Substitutions in a nanobody against a Fis family transcriptional regulator from Paraburkholderia saeva

The target is a Fis family transcriptional regulator from Paraburkholderia saeva, and the sequence used may be one domain of it: MSVSRSIHHAAPVVRALHARAGVMMLPRQAADALSLRYHLSLAVLDAGHGSHHHLSYVTQILMLTYVLVEAGYGEYPSAEFLSAMNGASAAFARGQQAGEWFLERETADRFAAILMLHDQQLLSVPVADIAIASDRAAAMSGM
The binder is a nanobody of 113 residues, numbered sequentially along the chain, with this starting sequence: QVQLVESGGGLVQPGRSLRLSCAASGYTISLFRVAWYRQAPGKQRELVASINSNGGTNYADSVKGRFTISRDNGKNTVYLQMNSLKPEDTAVYYCNVSFGDYWGQGTQVTVSS
No laboratory test was carried out; the structures, and every effect on binding described here, are a model's predictions.

The first candidate carried S53A, in the second binding loop (CDR2). In the S53A variant, the binder's hold on the target was predicted to be stronger, and the substitution was kept. S53 had faced the target's S141 with two kinds of hydrogen bond, one between the two backbones and one from the serine side chain to the S141 backbone. A53 kept the first and, lacking a hydroxyl, lost the second. The side-chain bond was therefore probably worth little here, and a small nonpolar residue seems to suit this spot at least as well.

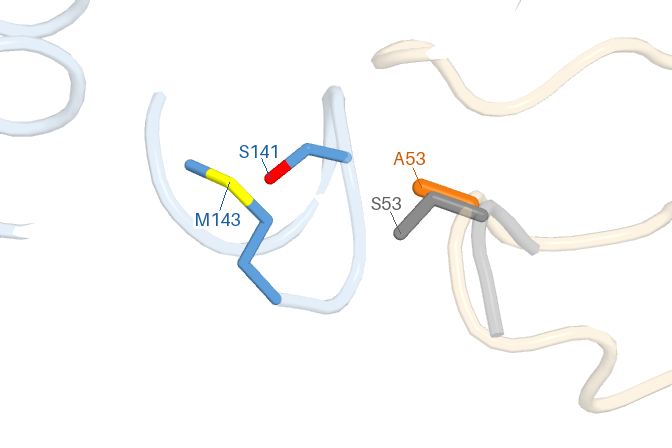
Close-up of S53A with the target's S141 and M143; the old side chain is gray, the new one orange and the target's residues blue. Each close-up shows one of several predicted models, with close polar atoms joined by dashes; the description keeps to bonds found in a majority of the models.

The second candidate joined N52R in CDR2 with G100F in the third loop (CDR3). After N52R + G100F, the binder was predicted to bind tighter, and both substitutions entered the working design. At position 52 the contact hardly altered, since asparagine and arginine each packed against the target's G142. Position 100 changed more. G100 had no side chain to offer and met the target's Y66 through a backbone hydrogen bond, whereas F100 laid an aromatic ring against Y66, S78, F81 and L82. Elsewhere, L31 gained a backbone hydrogen bond to S141, A53 came to rest against M143, and N54 formed a backbone-to-backbone bond with G142. The new ring on a largely nonpolar patch is a plausible source of the gain, but the pair was tried together and the credit cannot be divided from this result.

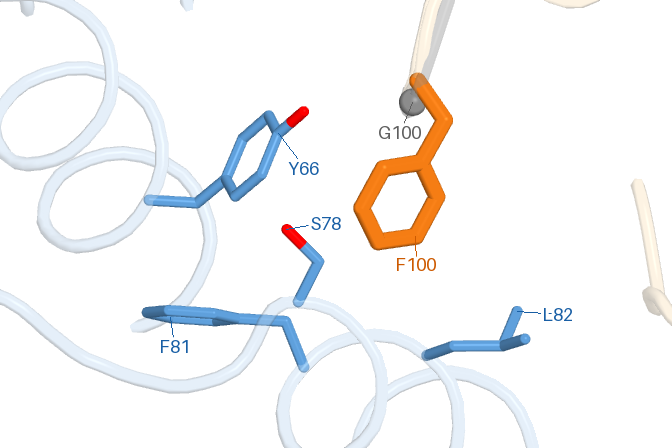
Close-up of G100F with the target's Y66, S78, F81 and L82.

The third candidate combined R33K, in the first loop (CDR1), with Y102S, near the end of CDR3. The entry for R33K + Y102S lists its predicted effect on binding as favorable, and the working design took on both. R33 had bonded backbone to backbone with the target's M140 and packed on it. K33 kept that bond, added another like it to S141, and placed a side-chain hydrogen bond on the backbone of A139. Y102 had made only slight contact with L82, and S102 made no lasting contact at all, so little was given up there. The extra polar contacts of K33 may account for the improvement, though the two substitutions were not separated. T28 and S30 also gained hydrogen bonds, to N86 and S89 respectively, and F99 reached V67.

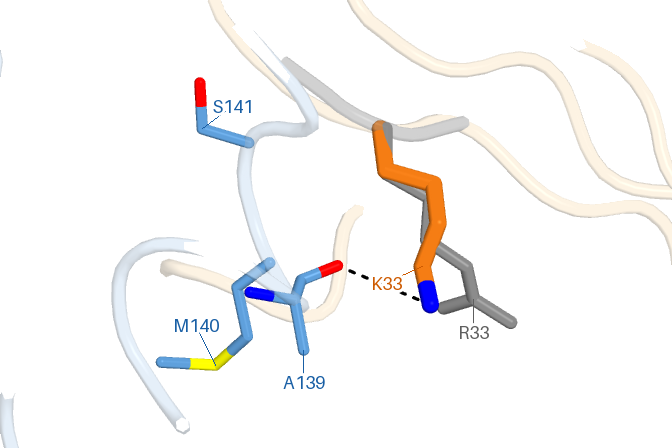
Close-up of R33K with the target's A139, M140 and S141.

The fourth candidate was F100S, which replaced the phenylalanine in CDR3 with a small polar residue. In the F100S variant, the binder's hold on the target was predicted to be much weaker, and the working design kept F100. The phenylalanine had been packed against the target's F81 and L82; S100 managed only a glancing contact with Y66. The likeliest reason is the loss of a large nonpolar surface where the target is itself nonpolar. Because this substitution was made alone, it indicates that F100 mattered in the working design. Hydrogen bonds from L31 and K33 to S141 disappeared as well.

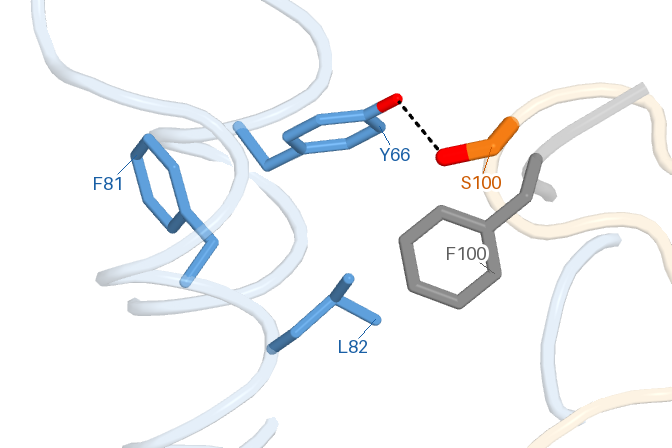
Close-up of F100S with the target's Y66, F81 and L82.

The fifth candidate was L31I, a swap in CDR1 between two nonpolar side chains of equal size but different branching. After L31I, the binder was predicted to bind far more loosely, and the substitution was not kept. L31 had packed on the target's M63, A88, S89 and F92 and had made a backbone hydrogen bond to S141. I31 still touched M63 and F92 and added M85, but it lost A88, S89 and the bond to S141. The different shape of isoleucine probably fits this pocket less well. Contacts by neighboring residues also went, including that of S98 with M140 and that of F99 with F81.

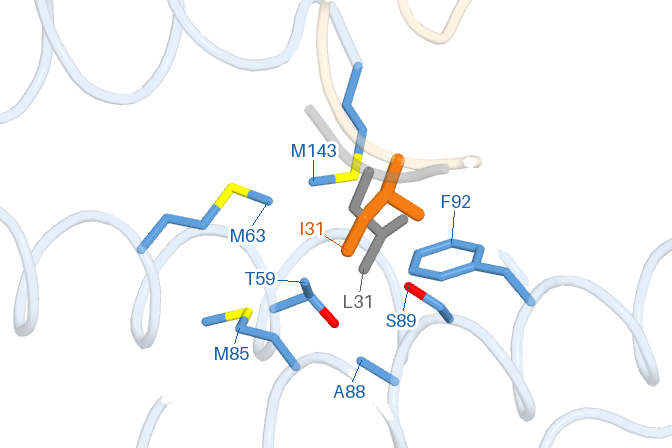
Close-up of L31I with the target's T59, M63, M85, A88, S89, F92 and M143.

The sixth candidate paired R52Q in CDR2 with F99R in CDR3. The entry for R52Q + F99R lists its predicted effect on binding as strongly unfavorable, and neither was carried forward. Q52 still packed on the target's G142 and added a side-chain hydrogen bond to its backbone. F99 had been in contact with M63, Y66, V67, F81 and M140; of these, R99 kept only M140. It formed a salt bridge with the target's E70 but also lay near the like-charged R136, and the binder as a whole settled in a shifted position. One salt bridge probably did not repay the lost nonpolar packing, although this pair alone does not show how much each substitution contributed.

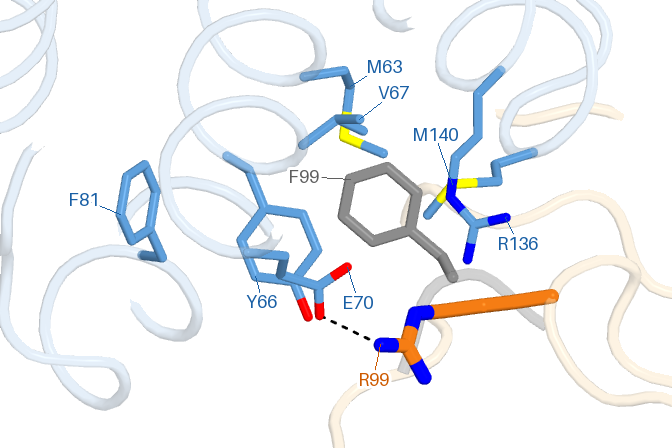
Close-up of F99R, from the candidate that also carried R52Q, with the target's M63, Y66, V67, E70, F81, R136 and M140.

The seventh candidate was F99R by itself, with R52 left in place. In the F99R variant, the binder's hold on the target was predicted to be much weaker, and F99 stayed in the working design. The model could not place R99 reliably, so its new contacts are unknown. What it replaced is clear: an aromatic side chain surrounded by M63, Y66, V67, F81 and M140 of the target. A charged side chain is probably a poor match for such nonpolar surroundings. The result also shows that F99R was enough to cause a large predicted loss without any change at position 52.

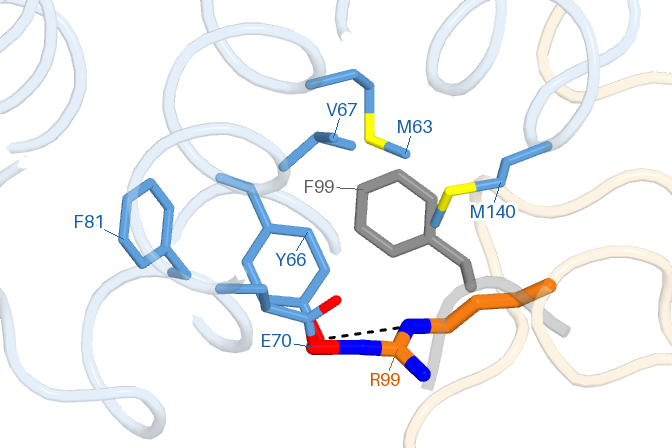
Close-up of F99R alone with the target's M63, Y66, V67, E70, F81 and M140.

The eighth candidate joined K33Y in CDR1 with F99W in CDR3. After K33Y + F99W, the binder was predicted to bind far more loosely, and the working design was unchanged. K33 had supplied a side-chain hydrogen bond to the backbone of the target's A139 and backbone bonds to M140 and S141, while F99 filled its nonpolar site. Neither new residue could be positioned with confidence. Tryptophan is aromatic like phenylalanine but larger, so size may have been a problem at position 99; equally, the fault may lie with Y33, and the pair does not say which.

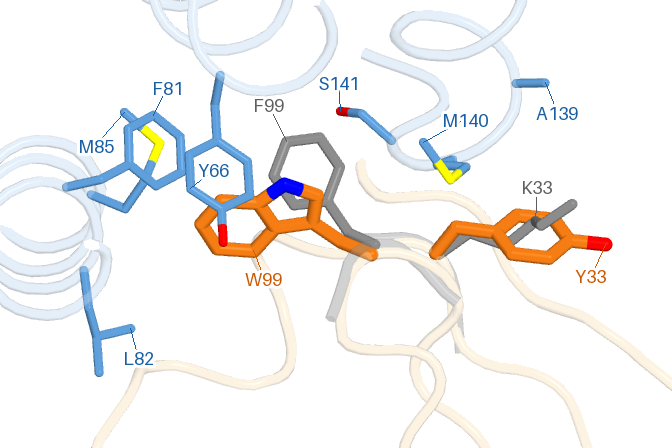
Close-up of K33Y and F99W, the variant laid onto the earlier design's pose, with the target's Y66, F81, L82, M85, A139, M140 and S141.

The ninth candidate carried L31T in CDR1 and F99T in CDR3. The entry for L31T + F99T lists its predicted effect on binding as strongly unfavorable, and both were dropped. Each position had held a nonpolar side chain in broad contact with the target, L31 on M63, A88, S89 and F92, and F99 on M63, Y66, V67, F81 and M140. Threonine is smaller and more polar than either, which probably left both sites poorly filled. The model gave no dependable placement for the new residues, and their separate shares cannot be read from this candidate.

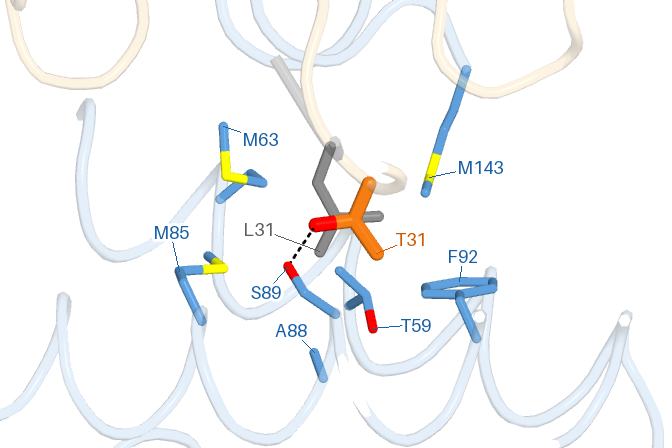
Close-up of L31T with the target's T59, M63, M85, A88, S89, F92 and M143.

The tenth candidate was A53L in CDR2. In the A53L variant, the binder's hold on the target was predicted to be much weaker, and A53 was retained. The alanine had bonded through its backbone to the backbone of the target's S141 and packed on M143. Where L53 would sit was left uncertain by the model. Leucine is nonpolar too, so its greater bulk is the likelier difficulty: the space beside S141 and M143 may not have room for it.

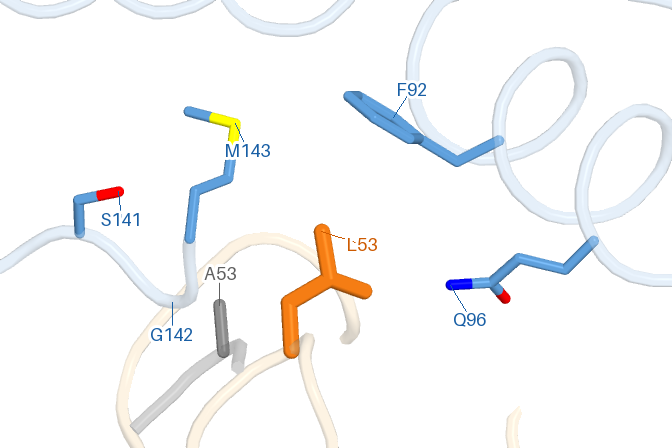
Close-up of A53L with the target's F92, Q96, S141, G142 and M143.

The eleventh candidate was F99I in CDR3. After F99I, the binder was predicted to bind far more loosely, and the substitution was rejected. I99 kept contact with the target's Y66, F81 and M140 but no longer reached M63 or V67. Being nonpolar was evidently not enough in the model; the smaller side chain, without an aromatic ring, probably covers too little of the site. Bonds from L31 and K33 to S141 were lost too, along with the contact between A53 and M143.

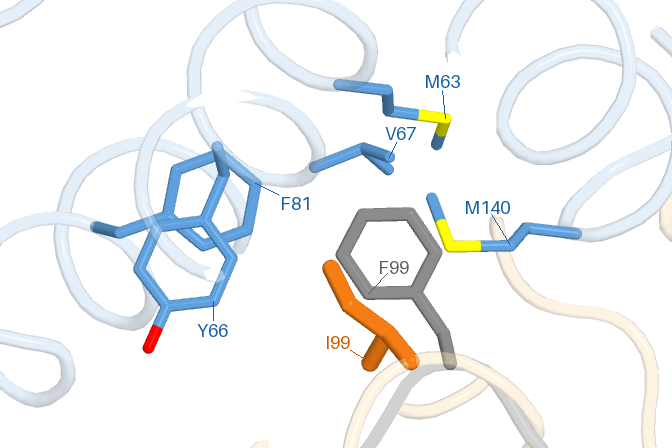
Close-up of F99I with the target's M63, Y66, V67, F81 and M140.

The twelfth candidate placed G26F and S30P together in CDR1. The entry for G26F + S30P lists its predicted effect on binding as strongly unfavorable, and the working design kept G26 and S30. G26 had made no lasting contact with the target, while S30 had a hydrogen bond to S89. Proline's side chain cannot form such a bond, which may be part of the cost. With neither new residue confidently placed, the contribution of F26 remains open.

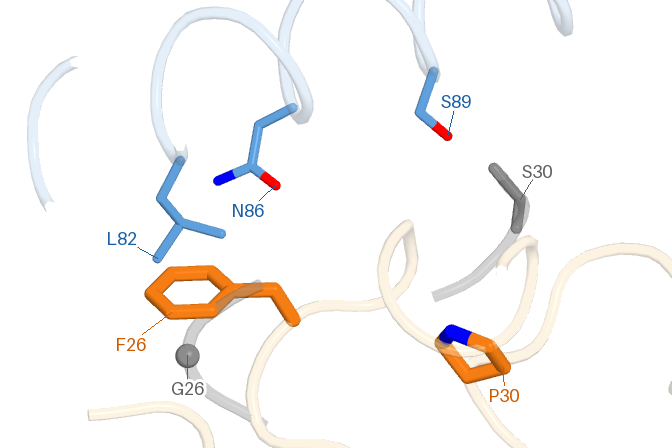
Close-up of G26F and S30P, the variant laid onto the earlier design's pose, with the target's L82, N86 and S89.

The thirteenth candidate joined T28S in CDR1 with S98A in CDR3. In the T28S + S98A variant, the binder's hold on the target was predicted to be stronger, and both substitutions joined the working design. T28 had bonded to the target's N86 through both backbone and side chain and had packed on S89. S28 kept the backbone bond to N86, while its side chain now bonded to S89. A98 packed on M140 just as S98 had. Both changes trimmed a side chain without giving up the main contacts, but the contacts do not show why the result was better, or which substitution was responsible.

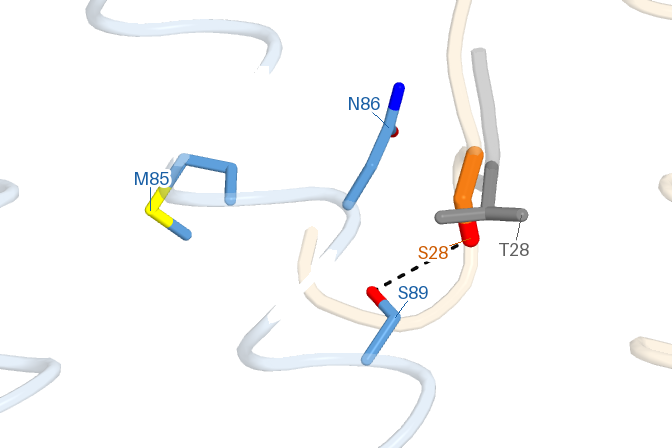
Close-up of T28S with the target's M85, N86 and S89.

The fourteenth candidate was F99S in CDR3. After F99S, the binder was predicted to bind far more loosely, and F99 was kept again. The phenylalanine's contacts with M63, Y66, V67, F81 and M140 all vanished, and S99 held no steady contact in their place. A small polar side chain probably cannot fill this nonpolar site. F100 moved onto M140, and K33 and A53 packed on S141, but these gains did not offset the loss in the prediction.

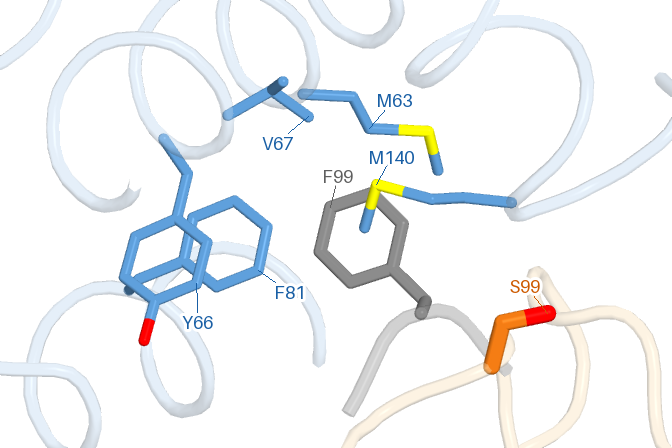
Close-up of F99S with the target's M63, Y66, V67, F81 and M140.

The fifteenth candidate was F32A in CDR1. The entry for F32A lists its predicted effect on binding as favorable, and the working design now carried A32. F32 had packed on the target's M63 and M85, whereas A32 only brushed M140 and S141. K33 also lost its side-chain bond to A139, and L31 its contacts with M85 and M143. In exchange, V2 packed on L82, G26 gained a backbone hydrogen bond to N86, and F99 reached M85. Removing the bulky ring may have let these neighbors settle closer, but the contact changes run both ways and do not settle the matter.

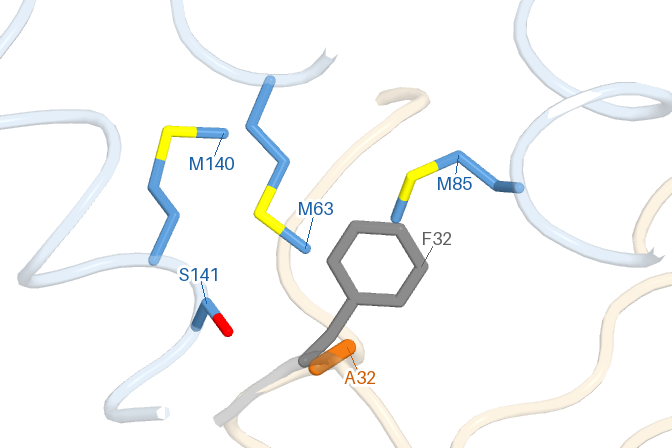
Close-up of F32A with the target's M63, M85, M140 and S141.

The sixteenth candidate combined A53D in CDR2 with F100L in CDR3. In the A53D + F100L variant, the binder's hold on the target was predicted to be much weaker, and neither substitution was kept. A53 had its backbone bond to S141 and its packing on M143; F100 had a backbone bond to Y66 and packed on Y66, F81 and L82. The new residues could not be located reliably. Aspartate's charge is a likely handicap beside M143, and leucine lacks the aromatic ring, but the two effects are not separable here.

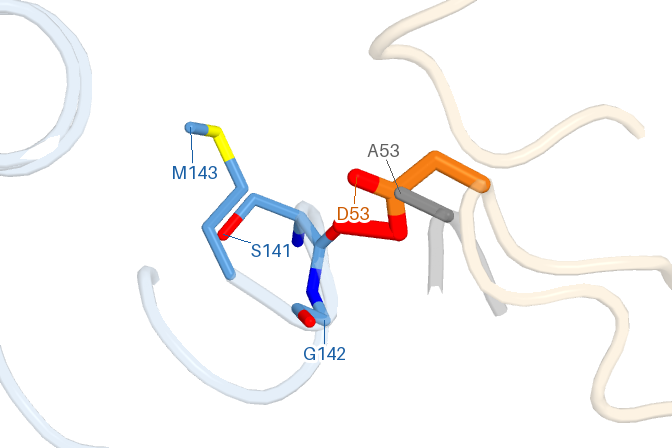
Close-up of A53D with the target's S141, G142 and M143.

The seventeenth candidate placed A53V next to N54Y in CDR2. After A53V + N54Y, the binder was predicted to bind far more loosely, and the working design stayed as it was. N54 had been bonded to the target's G142 through both its backbone and its side chain, and had packed on it as well. Tyrosine is much larger than asparagine, and valine larger than alanine, so crowding is a reasonable suspicion. The model offered no trustworthy position for either, and the blame cannot be apportioned.

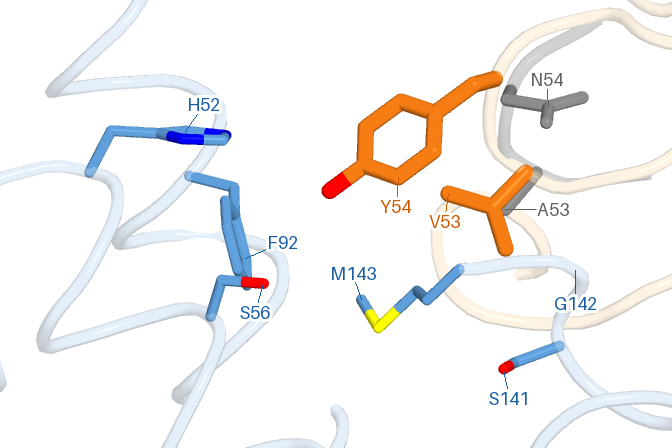
Close-up of A53V and N54Y with the target's H52, S56, F92, S141, G142 and M143.

The eighteenth candidate paired Y27P in CDR1 with F100Y in CDR3. The entry for Y27P + F100Y lists its predicted effect on binding as strongly unfavorable, and both were set aside. Y27 had packed on the target's L82, and proline has no aromatic ring to do the same. Y100 would keep a ring but add a polar hydroxyl at a site where F100 had lain against Y66, F81 and L82. Either change could have been costly; the placements were too uncertain to tell.

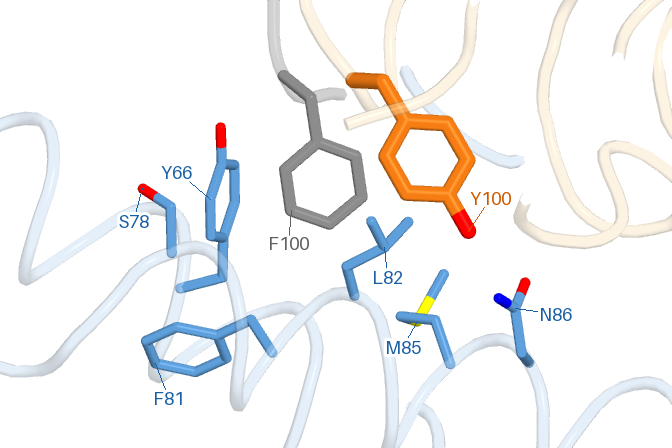
Close-up of F100Y, the variant laid onto the earlier design's pose, with the target's Y66, S78, F81, L82, M85 and N86.

The best design overall was therefore the one reached with F32A. It differs from the start by T28S, F32A, R33K, N52R, S53A, S98A, G100F and Y102S, and it was predicted to bind far more strongly than the starting nanobody. Its sequence is: QVQLVESGGGLVQPGRSLRLSCAASGYSISLAKVAWYRQAPGKQRELVASIRANGGTNYADSVKGRFTISRDNGKNTVYLQMNSLKPEDTAVYYCNVAFFDSWGQGTQVTVSS

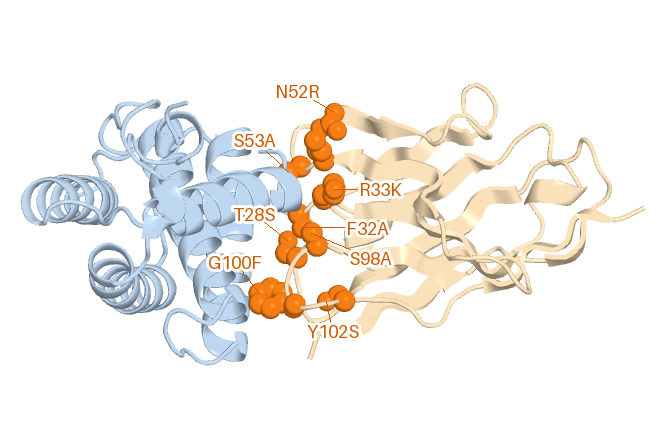
The whole final complex, with the target pale blue, the binder pale orange and the side chains that differ from the start shown as orange spheres.

Taken together, the predictions favor a binder that presents large nonpolar side chains to the target's helices and small residues to the end of its chain. Position 99 is the most thoroughly tested. Phenylalanine there meets M63, Y66, M85, M140 and S141 in the final design, and arginine, isoleucine and serine were each far worse alone; tryptophan and threonine also failed, but only alongside other substitutions. Position 100 likewise favors phenylalanine, against Y66, F81 and L82. Serine was far worse by itself, while leucine and tyrosine remain less certain because each was tried with a partner. Position 31 favors leucine, lying among M63, A88, S89 and F92, since even isoleucine was costly.

Position 53 calls for something small beside S141 and M143. Alanine was preferred to serine, and leucine was far worse; valine and aspartate appeared only in failed pairs. Alanine was also preferred to phenylalanine at position 32, so added bulk does not help everywhere. Around these sites, S28 and S30 bond to S89, the backbones of G26 and S28 bond to N86, K33 bonds to M140 through its backbone, and N54 holds G142. These polar contacts look worth preserving, though their individual value was not isolated. The predictions advise against placing charge or small polar groups at position 99, trimming F100 to serine, or enlarging A53 to leucine. The benefits of R52, K33, S28, A98 and S102 are less certain, because each arrived as part of a pair.